# A nanobody against a bacterial methyltransferase domain protein

The target, a bacterial methyltransferase domain protein: MPATPILSDTFDAILCIHVLEHIQEDRKAIHELYRILKPGGWAGISVPIRLDQKTYEDPSITLPEERERAFGETVHVRYYGYDLVDRLSEAGFHVQMYPGKEVDELSRQKYGLRDDENIFYCTKC

The starting nanobody (VHH): QVQLQESGGGLVQPGGSLRLSCAASGDISSLYGMGWYRQSPGKQRELVATILPSGSTLHVYSVKGRFTISRENAKNAWYLQMNSLKPEDTGVYYCHAVSDYDEQSWGQGTQVTVSS

A model of the two together, with the target as the first chain:
Amino acid sequence: MPATPILSDTFDAILCIHVLEHIQEDRKAIHELYRILKPGGWAGISVPIRLDQKTYEDPSITLPEERERAFGETVHVRYYGYDLVDRLSEAGFHVQMYPGKEVDELSRQKYGLRDDENIFYCTKC
Amino acid sequence: QVQLQESGGGLVQPGGSLRLSCAASGDISSLYGMGWYRQSPGKQRELVATILPSGSTLHVYSVKGRFTISRENAKNAWYLQMNSLKPEDTGVYYCHAVSDYDEQSWGQGTQVTVSS
Repeated sequence: MPATPILSDTFDAILCIHVLEHIQEDRKAIHELYRILKPGGWAGISVPIRLDQKTYEDPSITLPEERERAFGETVHVRYYGYDLVDRLSEAGFHVQMYPGKEVDELSRQKYGLRDDENIFYCTKC
Repeated sequence: QVQLQESGGGLVQPGGSLRLSCAASGDISSLYGMGWYRQSPGKQRELVATILPSGSTLHVYSVKGRFTISRENAKNAWYLQMNSLKPEDTGVYYCHAVSDYDEQSWGQGTQVTVSS
């Protein structure tokens, strides 16, 4: 996500659901999310993730078939691991996780979430 | 081979506090991710908190403001400070570590019971 013309401290809340795993420069995108949120604002982030492994990425893997083998999908450029929390924290977020089973039914319907999705709740102080 | 040893569990009244400790020994040079999981009766083991070498922490939302994970690098130990304990926090708490090679290590578990 390249730099946007959006002013800093603009939004109260942002949802970023199944986006970051498609972006080569994901740290830049995360820094932009932080920048455009108001102090006290939050970002809800969900990605395919393996909480028992480090993030796997290899920029030299560009062919769809190779990406599917490496990252689980033909259009993904990484498979996130628990060190996603480092990428989020580097931008300035405080990070908490809603396990998929703990997200209430009304919120799932409101935001279009699947039952098993973990949500990273990232706050800007 | 990494060995993990928990301590600090016990019986406590609602509103009370406990501090869990995990000490790592053995081939610890490659340890990376460190954390705590818990298993309530009749439920699956779930993540409670993780801490990374950078100092970055992740807590599940249900323990926000009540539990704090921390680490002591010199002792190869990490801790879970549990305040304002509730009956729903009852369960077996396991320390957990992940190596740079994605190998996982688990402690044997320590019982936490919150009951009046």

Residues are numbered sequentially along each chain, without an antibody numbering scheme. All structures and changes in binding were predicted, not measured.

The site joined a target helix bearing Y82, V85 and D86 to a strand running from V95 to P99, with the L51–K54 loop at its rim. The binder's CDR1 and CDR2 loops met the helix, and CDR3 reached the rim. Binder L58 lay between helix and strand, while H59 and Y61 made backbone hydrogen bonds with target M97. The starting nanobody served as the first lead.

## CDR3 at the rim

Y101S and D102T in CDR3, compared with the starting nanobody, produced tighter predicted binding. Position 101 had no stable contact before or after. Binder D102 had rested against target Q53 and hydrogen-bonded to the backbone of target K54, whereas threonine only grazed that lysine. These contacts did not explain the gain. Both substitutions were carried into the current lead.

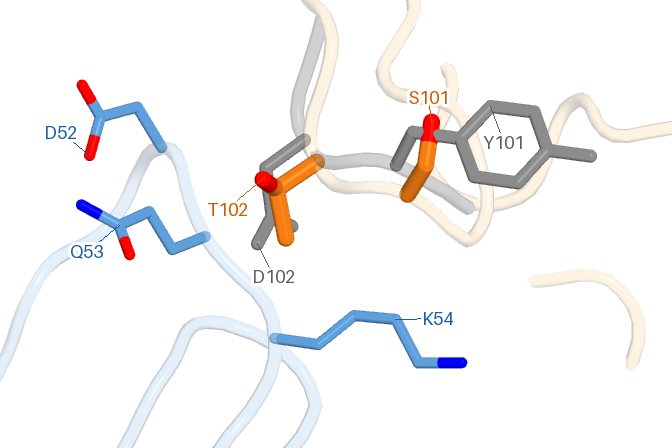
D102T and Y101S near target D52, Q53 and K54, with old side chains gray, new ones orange and target residues blue. Here and below, any dashes link polar atoms that lie close in one sampled model; some don't hold up in repeat predictions, and the text doesn't count them.

## CDR1 and CDR2 along the helix and strand

The L52M/L58Y variant's predicted affinity decreased sharply. In CDR2, L52 had lain against target Y82, D83 and D86, and L58 had nestled among target V85, V95, Q96, M97 and F120. The variant could not be placed reliably. Tyrosine may have crowded this largely hydrophobic patch, though methionine could also have been responsible.

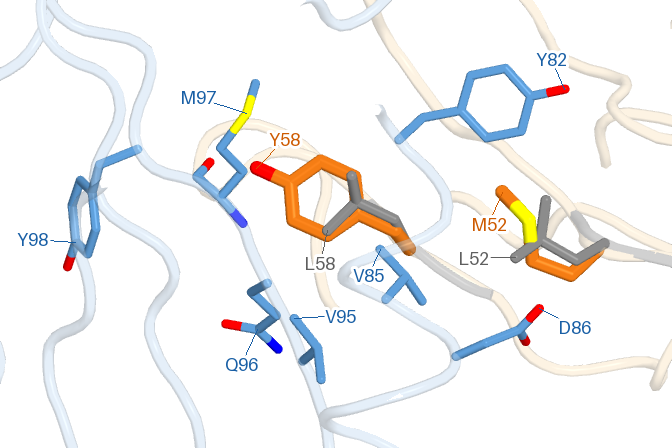
L58Y and L52M overlaid on the earlier pose, with target Y82, V85, D86 and V95–Y98.

Against the target, the Y32M/L58I variant was predicted to perform far worse than the current lead, and its pose was uncertain. In CDR1, Y32 had touched target K54, Y82 and D83 and hydrogen-bonded to D86. Methionine lacked its hydroxyl, while isoleucine moved the branch at 58 closer to the backbone. Either might have spoiled the fit.

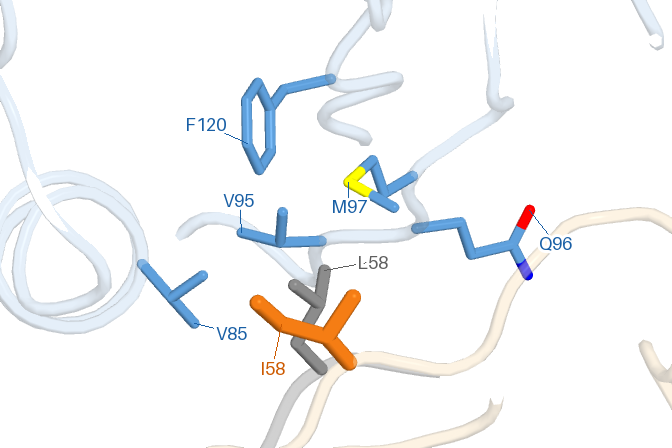
L58I among target V85, V95, Q96, M97 and F120.

Y32L with S99Q tended to worsen modeled binding. Leucine removed the ring and hydroxyl at 32, and glutamine lengthened a CDR3 residue that had only brushed target K54. No dependable pose emerged to show which mattered.

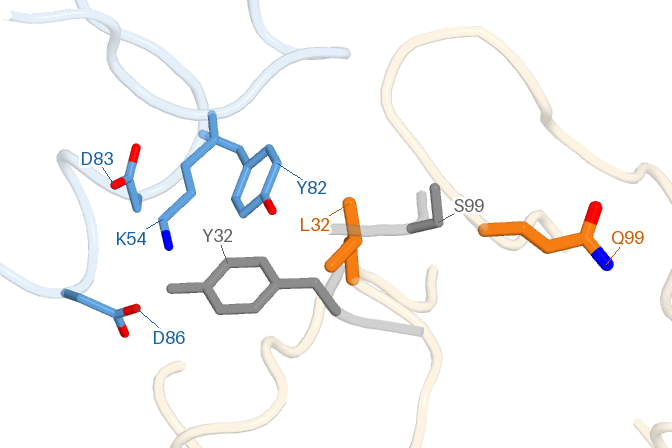
Y32L and S99Q with target K54, Y82, D83 and D86.

When L52H and S56Y were modeled, the complex was strongly destabilized and had no clear geometry. S56 in CDR2 had sat against target D86 and hydrogen-bonded to it. Tyrosine would have held its hydroxyl much farther out, and histidine put a polar ring in place of leucine, so both plausibly disturbed the fit to the helix.

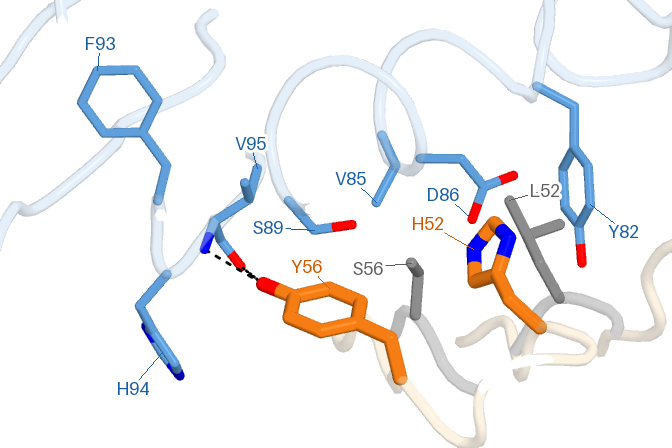
L52H and S56Y near target Y82, V85, D86, S89 and V95.

L31I with Y32N had essentially no effect on predicted binding, and neither was kept. CDR1 position 31 remained without a lasting contact. Asparagine at 32 only skimmed target Y82, giving up tyrosine's other contacts, and binder L52 lost touch with target D83. The bond from binder Y32 to target D86 thus appeared dispensable.

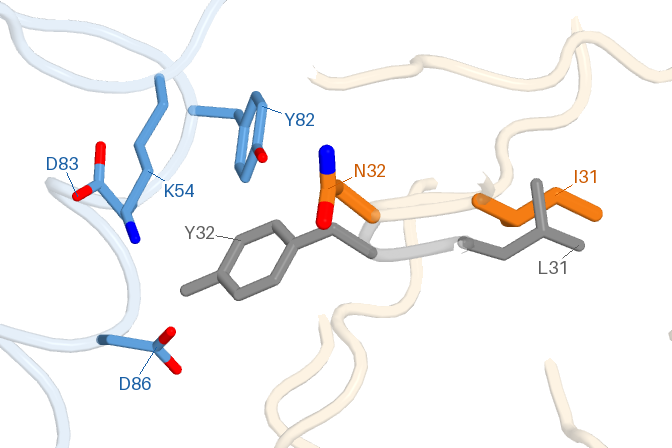
Y32N and L31I with target K54, Y82, D83 and D86.

S56K alone, compared with the current lead, produced much looser predicted binding and no trustworthy pose. A lysine near the acidic target D86 might seem attractive, but serine had already formed a close hydrogen bond there. The position probably needed a short side chain more than an opposite charge.

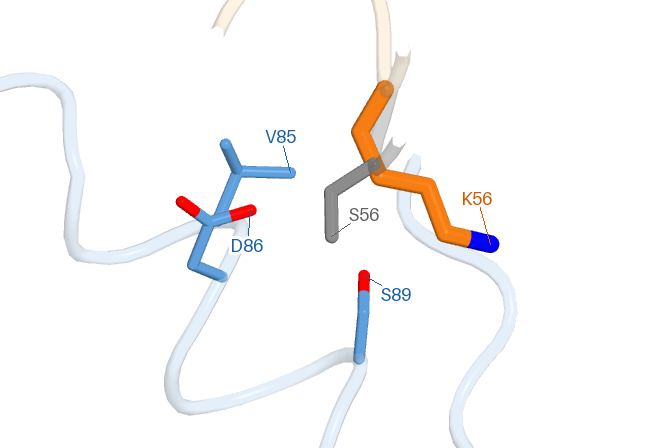
S56K beside target V85, D86 and S89.

For G33Y with L58A, computed affinity fell steeply, and the pose was unresolved. G33 in CDR1 had hydrogen-bonded to target Y82 through its backbone. Tyrosine added a rigid ring there, while alanine removed most of the side chain that had spanned target V85, M97 and F120. Crowding, a cavity or both could have contributed.

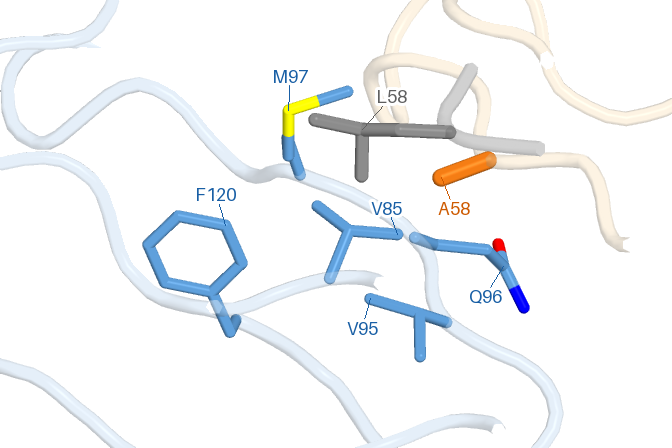
L58A facing target V85, V95, Q96, M97 and F120.

The L52W variant was expected to perform far worse than the current lead. Leucine had fitted against target Y82, D83 and D86, but with tryptophan no convincing complex formed in the model. As the only substitution, its broad double ring was presumably too large for the space beside the helix.

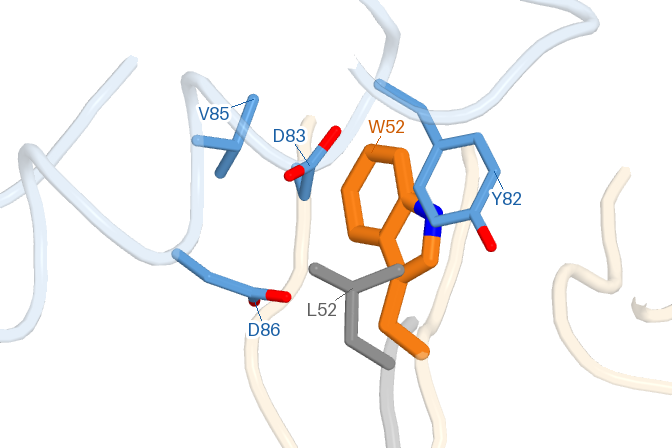
L52W against target Y82, D83, V85 and D86.

## Around target Y82 and D86

G33M tended to improve predicted binding by a wide margin. Glycine's backbone hydrogen bond to target Y82 gave way to methionine packing against that residue, and binder P53 gained contact with it too. Binder Y32 lost its contacts with target K54 and D86, and binder L52 left target D83. Covering the tyrosine with a flexible, nonpolar chain apparently outweighed those losses. This design became the current lead.

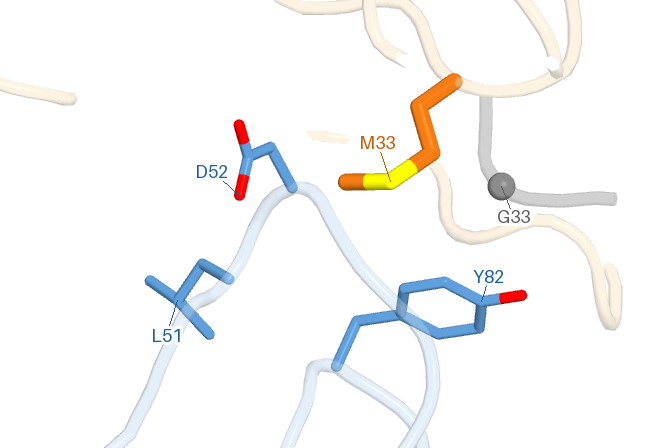
G33M with target L51, D52 and Y82.

Modeling L52F with P53Y in CDR2 gave a greatly destabilized complex. Leucine at 52 had by then been resting on target V85, and phenylalanine reached both V85 and Y82. Tyrosine at 53, however, lost proline's contact with target Y82 and found no replacement. The two rings may have strained the loop, although the contacts alone did not account for so large a drop.

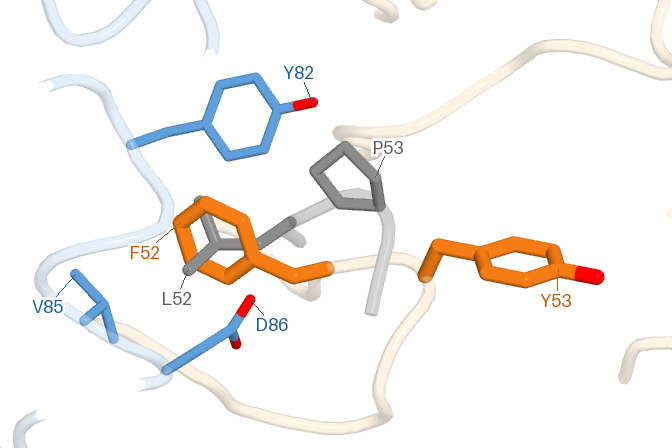
L52F and P53Y with target Y82, V85 and D86.

M33N with L52D severely weakened predicted binding, leaving the pose in doubt. The pair replaced nonpolar side chains that had covered target Y82 and V85 with polar ones. The new aspartate might also have been repelled by target D86.

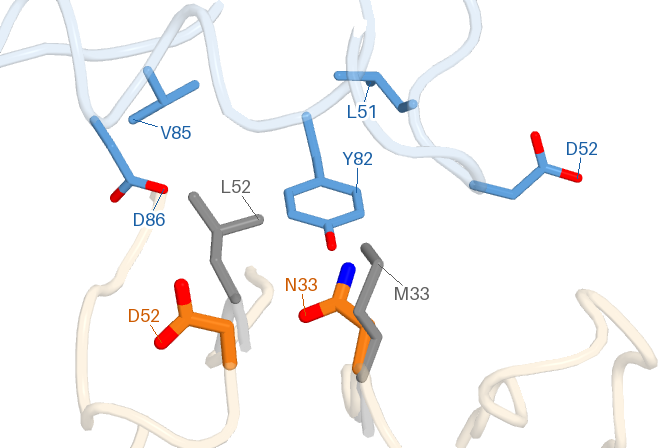
M33N and L52D overlaid on the earlier pose, with target L51, D52, Y82, V85 and D86.

Y32M and L52W, compared with the current lead, produced far looser modeled binding, with no reliable placement. In this lead, binder Y32 had lain against target Y82 and hydrogen-bonded to the backbone of target D52, while binder L52 touched target V85. Tryptophan's earlier result suggested that its bulk could have been enough to cause the loss.

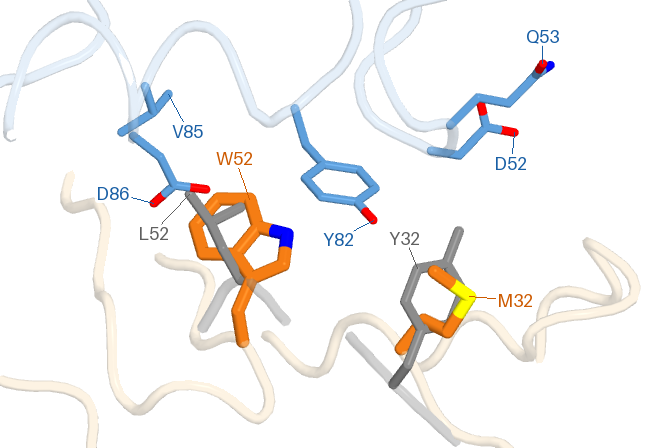
L52W and Y32M overlaid on the earlier pose, with target D52, Q53, Y82, V85 and D86.

The predicted affinity of the P53E/S54K variant was maintained, and the lead stayed unchanged. Glutamate at CDR2 position 53 lost proline's contact with target Y82. At 54, serine's hydrogen bond to target D86 was exchanged for a lysine that lay along D86 and formed a salt bridge with target E90. Binder S56 also settled against target D86. Gains and losses seemed to cancel.

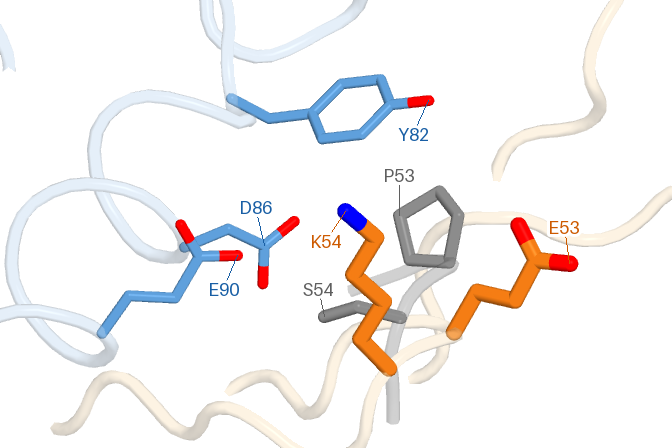
S54K and P53E with target Y82, D86 and E90.

## From the helix to the rim loop

The L52I/Q104H variant was predicted to perform better than the current lead. Isoleucine kept leucine's contact with target V85 and added Y82. In CDR3, glutamine had scarcely reached target D52, whereas histidine sat against it and formed a hydrogen bond. Binder M33 also gained contact with target L51. A snugger fit at the helix, the rim or both could have explained the gain, and both substitutions were carried forward.

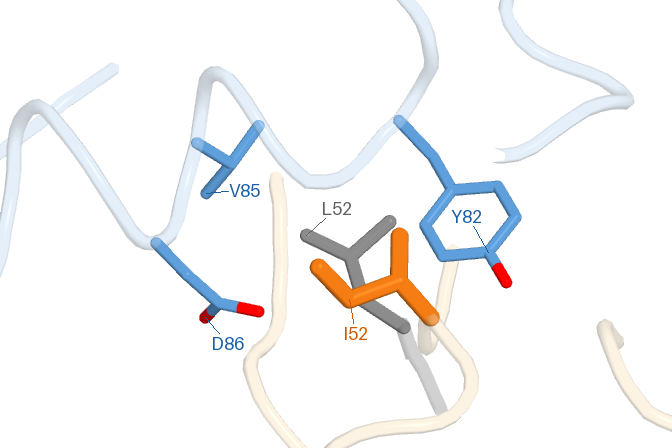
L52I against target Y82, V85 and D86.

I52P with H59R tended to worsen computed binding greatly, and no credible pose was found. Proline constrained the backbone and removed the branched side chain that had touched target Y82 and V85. H59, at the end of CDR2, had bonded to target M97 through its backbone, which arginine could in principle also do. Proline was therefore a plausible but unproven cause.

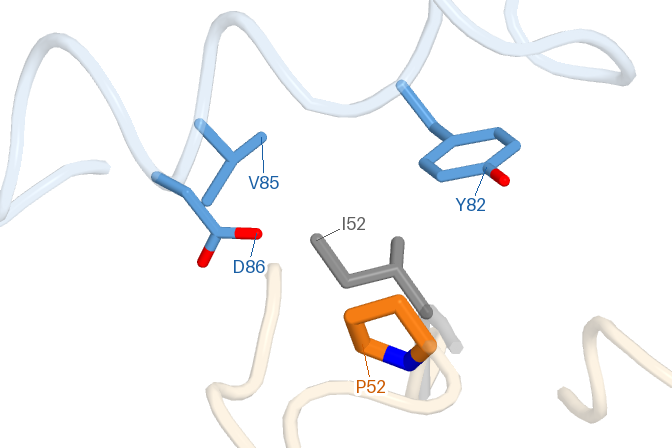
I52P overlaid on the earlier pose, with target Y82, V85 and D86.

With Y32G and S54I, the modeled complex was markedly destabilized and its arrangement uncertain. Glycine removed the side chain that had met target D52 and Y82, while isoleucine offered the charged target D86 a nonpolar group in place of a hydroxyl. Their effects could not be separated.

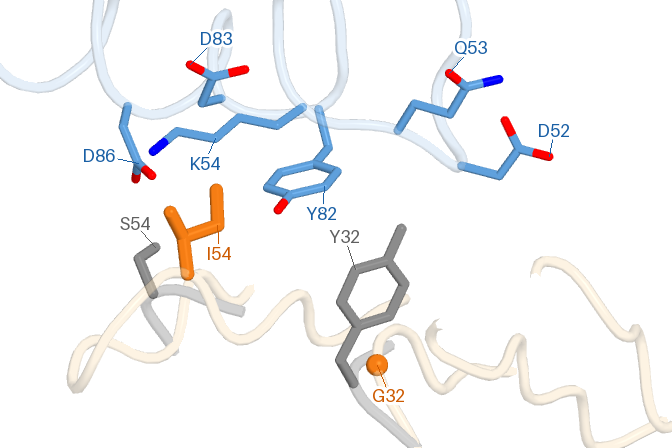
S54I and Y32G overlaid on the earlier pose, with target D52–K54, Y82, D83 and D86.

Y32F had no appreciable effect on predicted binding and was not adopted. Phenylalanine still lay against target Y82 but could not hydrogen-bond to the backbone of target D52. The hydroxyl seemed to add little.

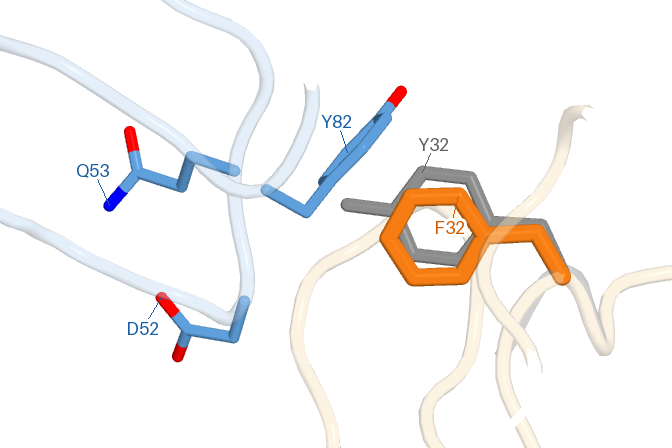
Y32F with target D52, Q53 and Y82.

## The interface as a whole

The best design carried G33M, L52I, Y101S, D102T and Q104H. It was predicted to bind far better than the starting nanobody, with a confidently modeled interface.

Its sequence: QVQLQESGGGLVQPGGSLRLSCAASGDISSLYMMGWYRQSPGKQRELVATIIPSGSTLHVYSVKGRFTISRENAKNAWYLQMNSLKPEDTGVYYCHAVSDSTEHSWGQGTQVTVSS

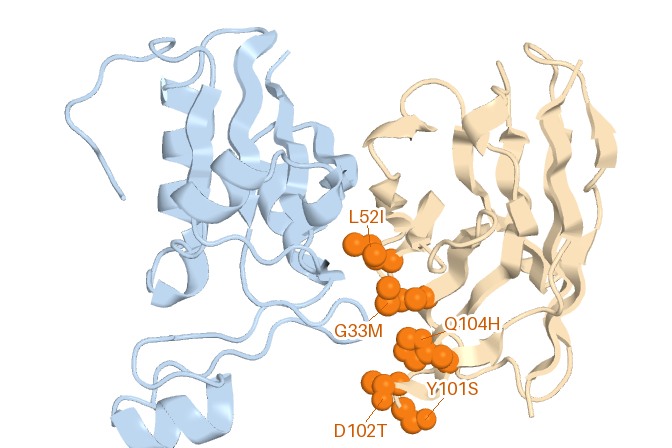
The final complex, with the target pale blue, the binder pale orange and side chains that differ from the start as orange spheres.

The predictions favored nonpolar cover for target Y82 and V85, supplied by a flexible methionine at binder position 33 and a compact, branched isoleucine or leucine at 52. They favored small hydroxyl groups at 54 and 56 facing target D86, although lysine at 54 was tolerated alongside P53E. Histidine at 104 suited target D52, but was tested only with L52I. Binder position 32 accepted phenylalanine and, alongside L31I, asparagine.

Along the target's strand, every lead retained binder L58 and the backbone bonds from H59 and Y61 to target M97. All designs that replaced L58 fared much worse, though each carried a second substitution. The clearest things to avoid were tryptophan at 52 and lysine at 56, with paired substitutions also cautioning against other rings or polar groups at 52 and bulk at 56.